# Shaping a helical minibinder against BrxF

The starting design is a 74-residue minibinder with three helices, and the prediction gives it no reliable resting place on its target, the BREX-3 system P-loop-containing protein BrxF from Sphingomonadales. All structures and outcomes here are computed, and none comes from an experiment.

Target sequence, possibly one domain of the protein: MLERLQQLAEDAATLKSKLILVVAYTAGGKTEILSRLAESEGMPLINVGTQLSSKLLPIPSLQRSSEVMPLLRELIDETGSQKCVIFDNIEILFEEDLRIAPVDVLKKLAHARPIVAAWPGRFQDGRLTYARTGHREHCEVPIDGAVVFELN

Starting binder: MADDDEREFRRLLREMRRRLREIRRNPENRLELLRELFPYFVEFIENNEIPSEMERVFFRIFFKLSDEIQRQER

Predicted starting complex, target first:
Amino acid sequence: MLERLQQLAEDAATLKSKLILVVAYTAGGKTEILSRLAESEGMPLINVGTQLSSKLLPIPSLQRSSEVMPLLRELIDETGSQKCVIFDNIEILFEEDLRIAPVDVLKKLAHARPIVAAWPGRFQDGRLTYARTGHREHCEVPIDGAVVFELN
Amino acid sequence: MADDDEREFRRLLREMRRRLREIRRNPENRLELLRELFPYFVEFIENNEIPSEMERVFFRIFFKLSDEIQRQER
């Protein structure tokens, strides 16, 4: 599993999309493999949940949506690395109060630098889905422009 | 279900409430104190491998408090 993800991340610059979404069907598997990828390849690992939240916390709620992209770029720049960036815990991007399109944000960021991100939902029948907090139904997200990597 | 995860969630909530009381007692720098407190909970979350869904609940609590403080300072 790790070797396949390593190869995909190394080839990311030649892919149709430089965004790789890691999907798992068991708890904790994504964080483990992303941590191993970061360590083995020397790629920066950003905990989006904690690090973006820290930067958004002092910003008035009405202004947060417009700050997400600049703040994520800042987090990437702060790594000081030119390598592929790994995003874990991206669930905050799906918060309704942020009013952003998470996959579109990730695609725009990936345009400048390949990104491997933990997908917080499922991949079924060629479609990405996720469940928001307090909702039973999954929301469908267009896959166009991203590569999906499924953990067994 | 994950009884250990629920215990850790309750422990974090108690600590958060305790720190919130400390912030309320210091009216001059509440937002800055909240920002200083946030890394403490980040470290706790990371050291205990809290599931990301529970992690989101903790962040919502911090965001609600930040919004409350900012409204009061308006």
């Amino acid at each position: 599993m790790l070797e396949r993800l390593q190869q995909l991340a190394e080839d990311a610059a030649t892919l149709k999309s430089k965004l790789i979404l890691v999907v798992a069907y068991t708890a904790g598997g994504k964080t483990e493999i992303l941590s191993r990828l970061a360590e083995s390849e020397g790629m920066p690992l950003i905990n989006v949940g904690t690090q973006l939240s820290s930067k958004l916390l002092p910003i008035p709620s009405l202004q947060r949506s417009s700050e997400v992209m600049p703040l994520l770029r800042e987090l990437i720049d702060e790594t000081g690395s030119q390598k592929c960036v790994i995003f874990d815990n991206i669930e905050i991007l799906f918060e309704e109060d942020l009013r952003i399109a998470p996959v579109d944000v990730l695609k725009k960021l990936a345009h400048a630098r390949p990104i491997v991100a933990a997908w917080p939902g499922r991949f079924q029948d060629g479609r990405l889905t996720y469940a928001r907090t307090g909702h039973r139904e999954h929301c469908e997200v267009p896959i166009d422009g991203a590569v999906v990597f499924e953990l067994n | 279900m994950a009884d250990d995860d629920e215990r850790e969630f309750r422990r974090l909530l108690r600590e958060m409430r305790r720190r919130l009381r400390e912030i309320r007692r210091n009216p001059e720098n509440r937002l800055e104190l909240l920002r200083e407190l946030f890394p403490y909970f980040v470290e706790f979350i990371e050291n205990n491998e809290i599931p990301s869904e529970m992690e989101r609940v903790f962040f919502r609590i911090f965001f609600k408090l930040s919004d409350e403080i900012q409204r009061q300072e308006r």

Each design makes one or two replacements in the template, meaning the best binder so far, and is compared with it.

## Polar positions on the third helix

What does p.Arg60Lys do to the starting design? Computed binding stays about level, and the template is kept. Arg60 has no dependable placement, while the lysine, also positively charged, only grazes the target's Glu95.

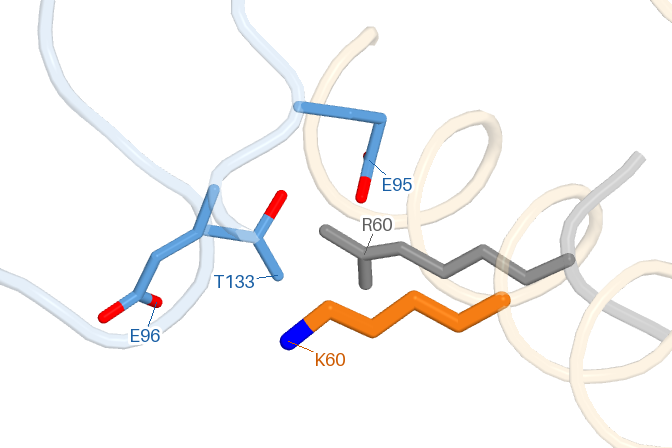
The p.Arg60Lys replacement near target Glu95, Glu96 and Thr133, with the old side chain gray, the new one orange and target residues blue. Each close-up shows one of several predicted models, with close polar atoms joined by dashes; only those that persist from model to model count as bonds in the text.

How does p.Glu53Gln compare? It ranks about the same and is not retained. Exchanging the acid for an amide removes a negative charge, but the previously unplaced position makes only faint contact with the target's Thr133.

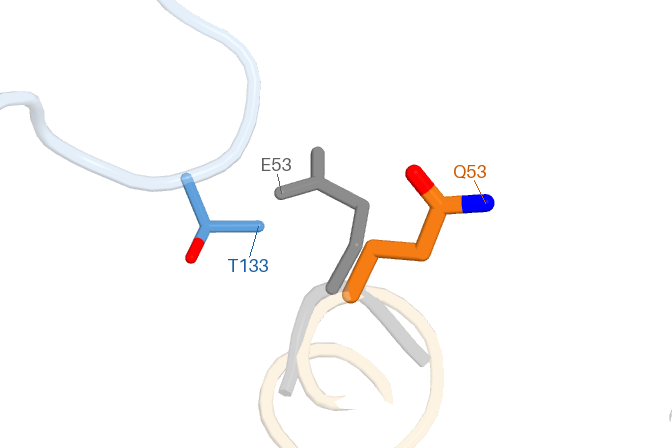
The p.Glu53Gln replacement beside target Thr133, with the old binder laid onto the new pose.

What follows from combining p.Ser52Glu with p.Glu55Gln? The prediction hardly moves, so the template stands. The pair shifts a negative charge along the third helix, and the binder's position is as uncertain afterward as before.

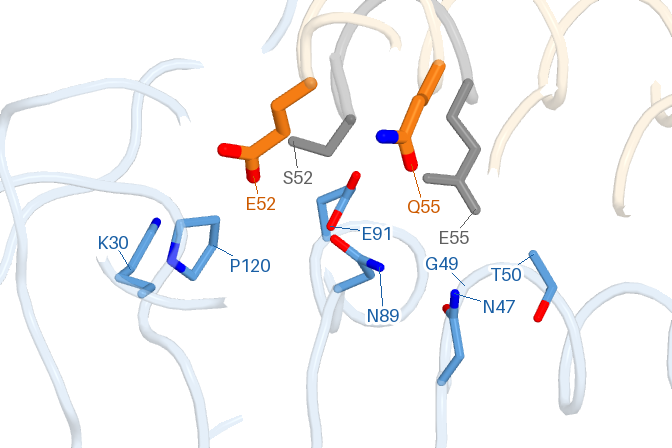
The p.Ser52Glu and p.Glu55Gln replacements, with target residues including Asn47, Thr50, Asn89 and Glu91.

How does the charge reversal p.Asp67Lys fare? It ranks worse and is dropped. Neither the aspartate nor the lysine version docks reliably, so contacts cannot explain the decline.

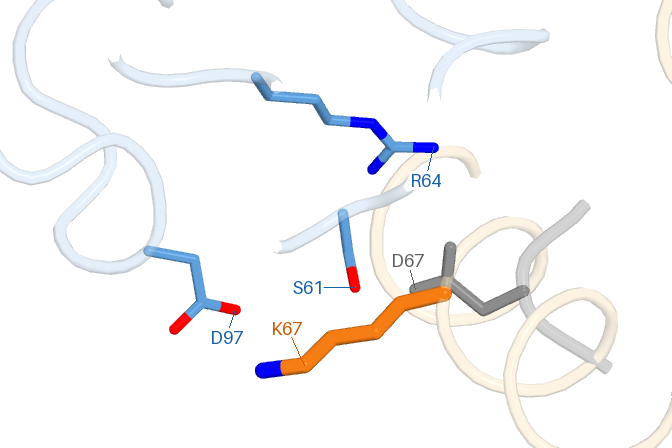
The p.Asp67Lys replacement with target Ser61, Arg64 and Asp97.

Does p.Ser52Gly make a difference? Computed binding is essentially unchanged, as is the template. Glycine removes the small hydroxyl side chain and allows the backbone more freedom, but the binder remains unsettled either way.

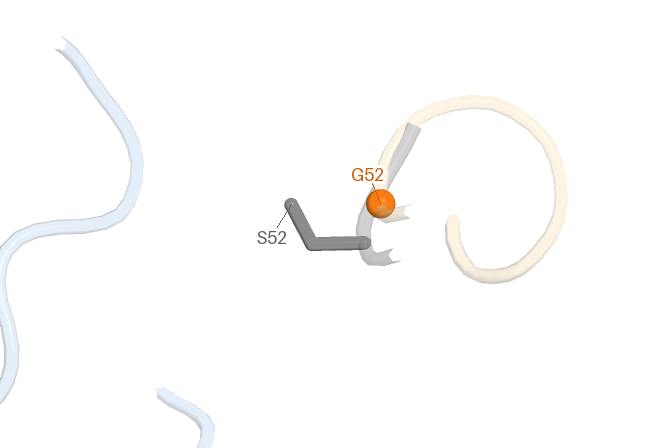
The p.Ser52Gly replacement, with the old binder laid onto the new pose and no target residue close enough to draw.

Where does p.Arg56Gln leave the design? It comes out roughly even in the prediction and is set aside. Arg56 has no trustworthy contacts in the template, whereas the neutral glutamine forms a hydrogen bond to the target's Thr133. That bond alone is apparently too little to matter.

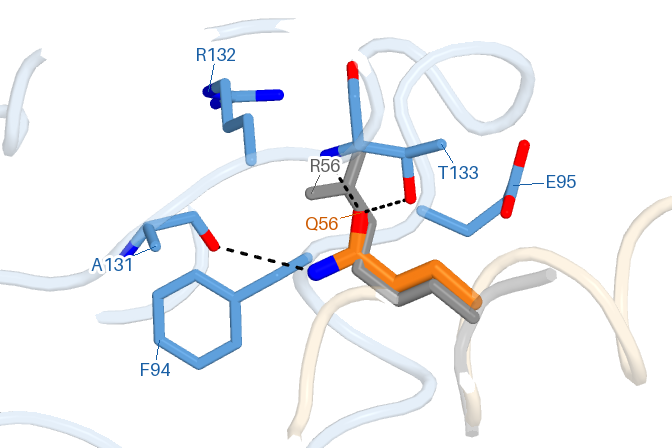
The p.Arg56Gln replacement near target Phe94, Glu95 and Thr133, with the old binder laid onto the new pose.

## Paired positions on the second and third helices

What happens when p.Phe38Tyr joins p.Phe63Leu? Computed binding goes down, and the pair is discarded. One ring on the second helix gains a hydroxyl, while another on the third gives way to a smaller, branched side chain. With no dependable pose before or after, the cause is unclear.

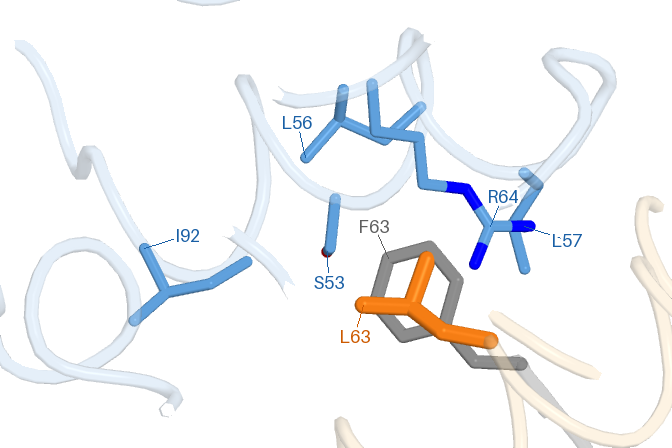
The p.Phe63Leu replacement with target Ser53, Leu56, Leu57, Arg64 and Ile92.

How do p.Glu46Leu and p.Gln70Glu perform together? This design comes out behind in the prediction and goes no further. The second helix trades an acid for a hydrophobic residue, and the third gains an acid near its end. Docking stays uncertain, leaving no contact to blame.

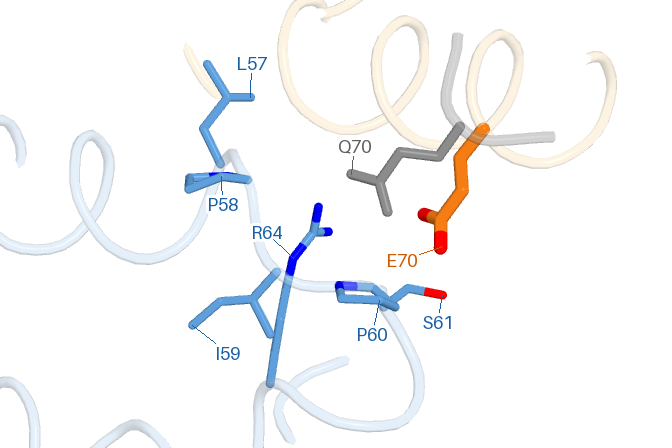
The p.Gln70Glu replacement with target Leu57 through Ser61 and Arg64.

What is the effect of p.Leu34Val with p.Glu55Asp? The design ranks worse, so the starting binder remains the template. Both replacements shorten a side chain while preserving its character. Valine and aspartate generally suit helices less well than leucine and glutamate, which might matter, but neither design has reliable contacts to examine.

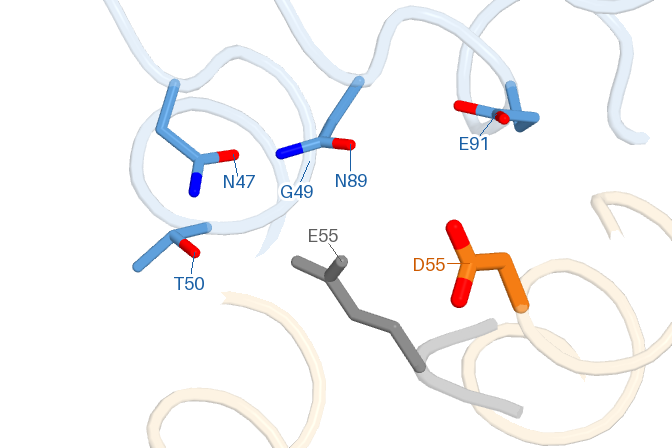
The p.Glu55Asp replacement with target Asn47, Gly49, Thr50, Asn89 and Glu91.

What comes of pairing p.Glu55Gln with p.Phe63Leu? Computed binding goes up sharply, and this design becomes the template. The previously unplaced binder now has a defined position. Its Leu63 nestles against the target's Leu56, Leu57 and Arg64, with a backbone hydrogen bond to Arg64, while its Gln55 brushes the target's Asn47, Thr50 and Asn89.

Leucine may fit this hydrophobic patch more easily than a rigid ring, and glutamine may help by removing a negative charge near the target's acidic residues. Each replacement appears earlier with a different partner and brings no gain, but neither is tested alone, so the credit belongs to the pair.

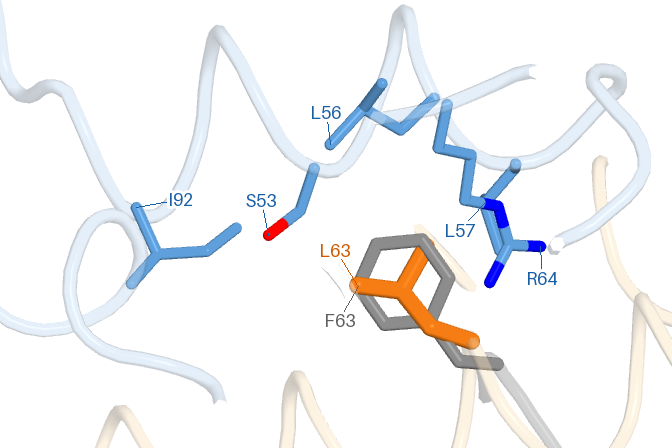
The p.Phe63Leu replacement among target Ser53, Leu56, Leu57, Arg64 and Ile92.

## The two ends of the third helix

What does p.Ser52Tyr do in this template? It ranks better and is carried forward. Ser52 forms hydrogen bonds to the target's Asn89 and Glu91. Tyrosine instead lies against both of them and Asp88, and reaches hydrogen bonds with target Thr31 and Asp88. A broad ring with a polar tip seems well suited to covering this polar surface. Elsewhere, binder Gln55 gains a hydrogen bond to target Asn89, and binder Gln70 settles against target Pro58.

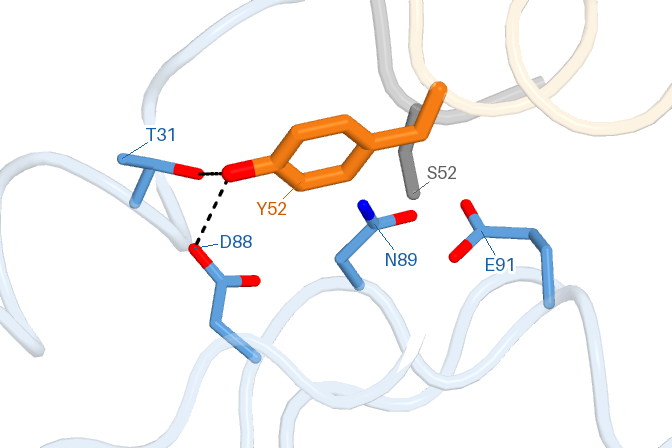
The p.Ser52Tyr replacement with target Thr31, Asp88, Asn89 and Glu91.

How does p.Arg56Lys affect the prediction? Computed binding holds about steady, and arginine stays. Arg56 rests on the target's Glu91, forms a salt bridge with Glu95 and hydrogen-bonds to Tyr130. Lysine keeps the Glu91 and Tyr130 contacts, adds Ile92, and moves its salt bridge to Glu137. Binder Arg60 also gains a bridge to target Glu137 and lies against Glu95. This acidic patch appears to accept either long, positive side chain.

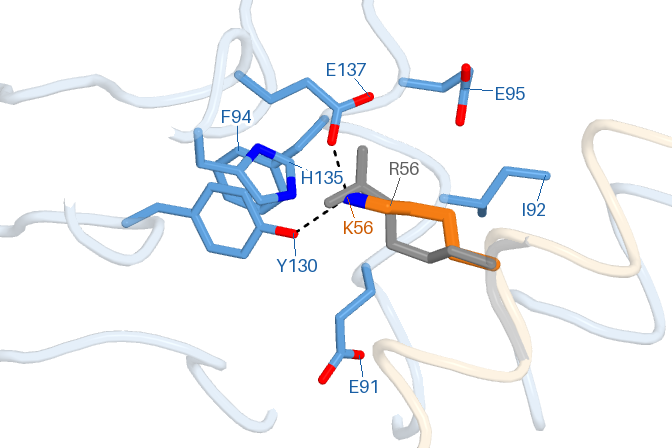
The p.Arg56Lys replacement with target residues including Glu91, Glu95, Tyr130 and Glu137.

What is the result of p.Gln70Ile? The design comes out ahead in the prediction and takes over as the template. Gln70 hydrogen-bonds to the backbone of target Leu57 and lies against Pro58 and Pro60. Isoleucine gives up that bond but covers the target's Pro58, Ile59 and Pro60, suggesting that this nonpolar loop favors a hydrophobic partner. Binder Arg35 also comes to rest on target Leu57, and binder Ser66 gains a hydrogen bond to target Arg64.

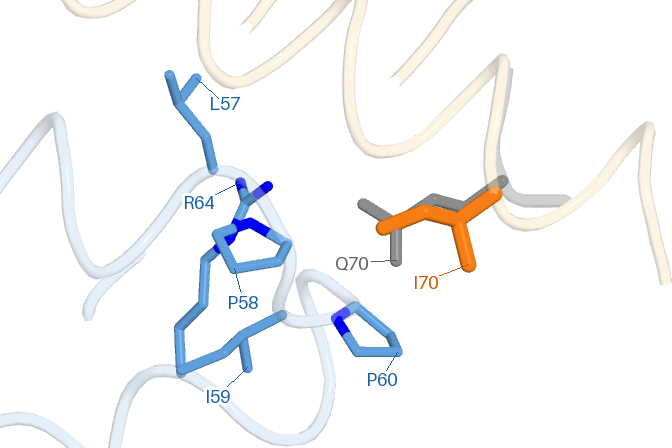
The p.Gln70Ile replacement with target Leu57, Pro58, Ile59, Pro60 and Arg64.

What if p.Met16Leu accompanies p.Arg56Lys? The ranking is much the same, and neither is adopted. Position 16, on the first helix, makes no lasting target contact with either side chain. Lys56 again trades arginine's salt bridge with target Glu95 for one with Glu137 and keeps the hydrogen bond to Tyr130. It lies along the target's Glu91, Ile92 and Glu95, with binder Arg60 also leaning on Glu95. The two basic residues again look interchangeable at position 56.

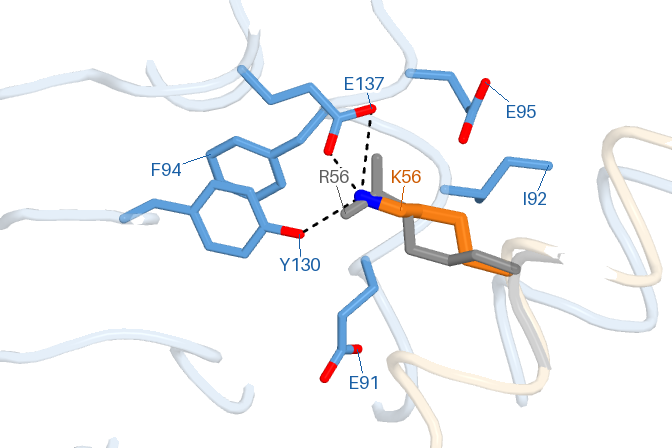
The p.Arg56Lys replacement with target Glu91, Ile92, Phe94, Glu95, Tyr130 and Glu137.

## Around the target's Leu57 and the adjoining loop

How does the design respond to p.Phe58Leu with p.Ser66Gly? Computed binding goes down, so the template is unchanged. Binder position 58 has no persistent target contact in either form. Ser66 sits against target Leu57 and hydrogen-bonds to its backbone and to Arg64, whereas glycine only skims those residues. New contacts from binder Leu34 to target Leu57 and from binder Arg56 to target Glu95 do not compensate. Losing the serine is a plausible cause, though replacing Phe58 could also disturb the binder's own packing.

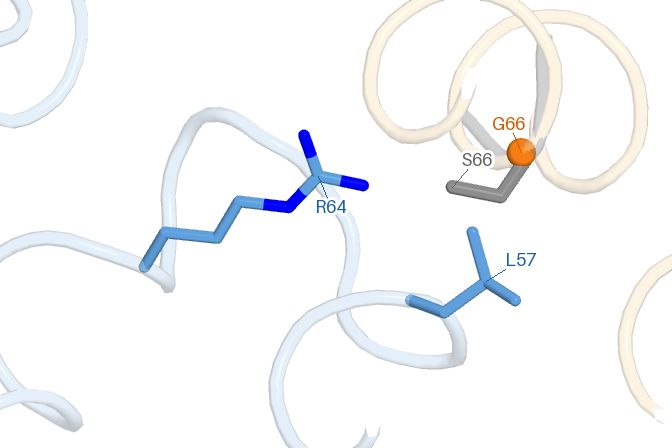
The p.Ser66Gly replacement with target Leu57 and Arg64.

Where do p.Arg60Ile and p.Ile70Thr place the design? It falls far behind in the prediction and is discarded. Arg60 forms a salt bridge with the target's Glu95, while the uncharged isoleucine merely rests on Ile92 and Glu95. Ile70 covers the target's Pro58 to Pro60, but the smaller, more polar threonine scarcely reaches Pro60. Binder Ser66 also loses its hydrogen bond to target Arg64, although binder Arg56 gains contact with target Ile92. Both the lost charge pair and the uncovered loop probably matter, but their shares cannot be separated.

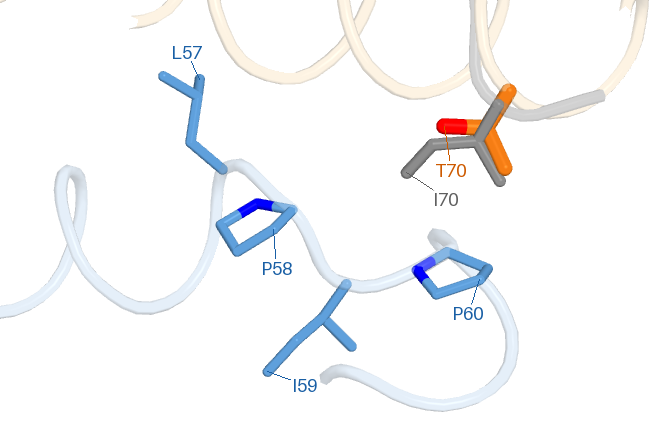
The p.Ile70Thr replacement with target Leu57, Pro58, Ile59 and Pro60.

What do p.Phe62Leu and p.Leu65Ala bring? The design ranks better, and both enter the template. Phe62 only grazes the target's Leu57, whereas leucine fits against it. Position 65 stays clear of steady target contact as either leucine or alanine. Binder Leu31 now meets target Pro58, and binder Arg56 lies against target Glu95 and Tyr130, although binder Ser66 loses its bond to target Arg64. The smaller side chains may let the helices sit more snugly, but neither replacement is isolated.

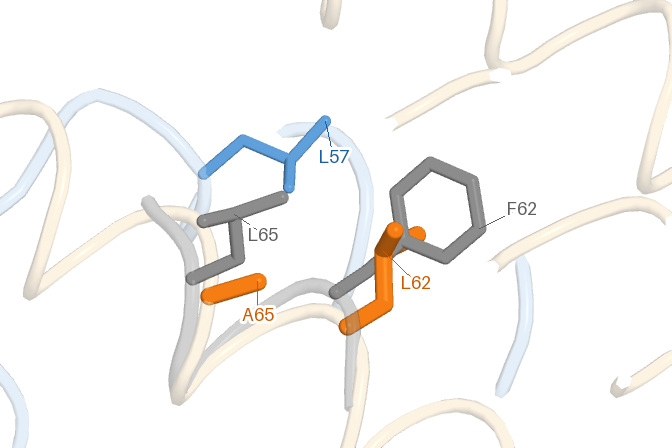
The p.Phe62Leu and p.Leu65Ala replacements with target Leu57.

How does p.Arg35Gly combine with p.Leu63Arg? Computed binding goes down steeply, and the pair is dropped. Arg35 lies across the target's Leu57 and Pro58, while glycine hardly reaches Leu57. At position 63, arginine abandons leucine's contacts with target Leu56 and Leu57 and its backbone hydrogen bond, and presses a positive charge close to the target's Arg64.

Salt bridges do form, from binder Arg63 to target Asp97 and from binder Asp67 to target Arg64. However, binder Phe38 leaves target Leu57, and binder Tyr52 loses its hydrogen bonds to target Thr31 and Asp88. Lost packing and charge repulsion probably outweigh the new bridges, with either replacement potentially responsible.

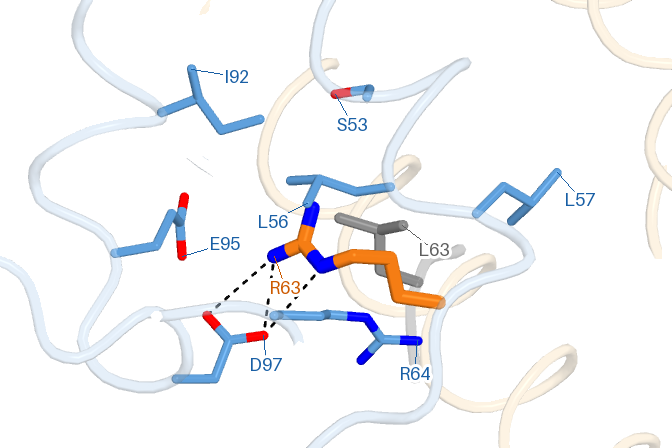
The p.Leu63Arg replacement with target residues including Leu56, Leu57, Arg64 and Asp97.

What does p.Phe38Tyr do on its own? It comes out about level in the prediction, and phenylalanine is retained. Phe38 spreads over the target's Thr50, Ser53, Ser54 and Leu57. Tyrosine preserves most of that packing but meets Thr50 through a hydrogen bond to its backbone. The shared ring seems to do the useful work, with no clear benefit from the hydroxyl.

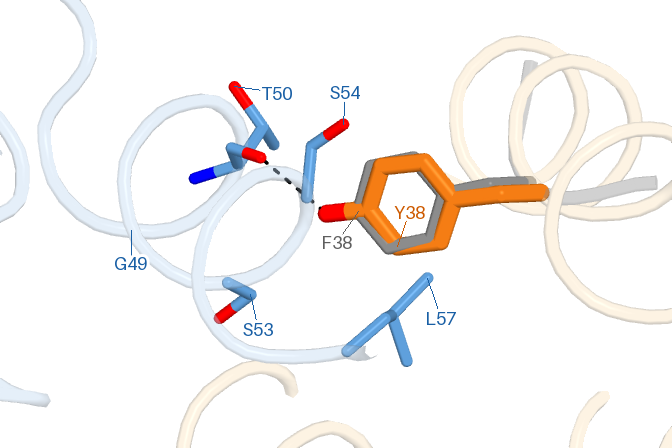
The p.Phe38Tyr replacement with target Gly49, Thr50, Ser53, Ser54 and Leu57.

## The interface as a whole

The best design carries p.Ser52Tyr, p.Glu55Gln, p.Phe62Leu, p.Phe63Leu, p.Leu65Ala and p.Gln70Ile. It ranks far better than the starting binder, and its interface is predicted with confidence.

Final binder: MADDDEREFRRLLREMRRRLREIRRNPENRLELLRELFPYFVEFIENNEIPYEMQRVFFRILLKASDEIIRQER

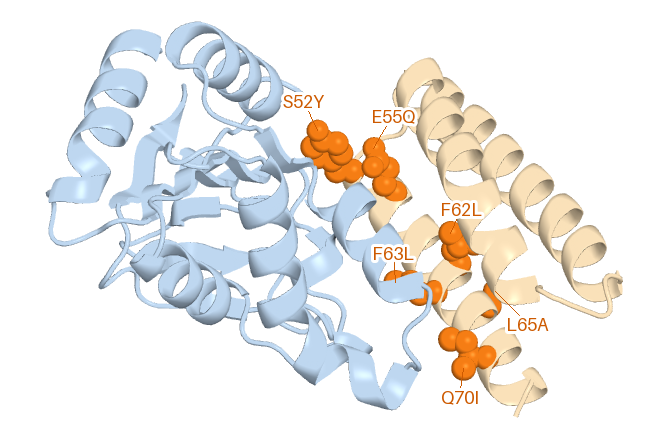
The whole final complex, with the target pale blue, the binder pale orange and side chains that differ from the start as orange spheres.

The predictions favor hydrophobic cover over the target's Leu56, Leu57 and Pro58 to Pro60 loop. On the binder's third helix, that means leucines at 62 and 63 and isoleucine at 70, with Ser66 and Asp67 hydrogen-bonding to the target backbone at Leu57 and Ser61. Binder Leu31, Arg35, Val42, Phe59 and an aromatic ring at 38 extend the cover from target Gly49 to Pro58.

Toward the target's polar and acidic side, they favor tyrosine at binder position 52 to reach Thr31 and Asp88, and neutral glutamine at 55 to bond with Asn89. Long, positive side chains at binder positions 56 and 60 complement target Glu95 and Glu137, with lysine serving about as well as arginine at 56. Binder Glu53 bonds to target Tyr130, although it sits near the like-charged Glu91.

The changes to avoid, each seen only as part of a pair, are glycine at binder position 35 or 66, loss of the positive charge at 60, a small polar residue at 70, and arginine at 63 beside the target's Arg64. Overall, the predictions favor keeping the hydrophobic patch covered while matching charges at the acidic one.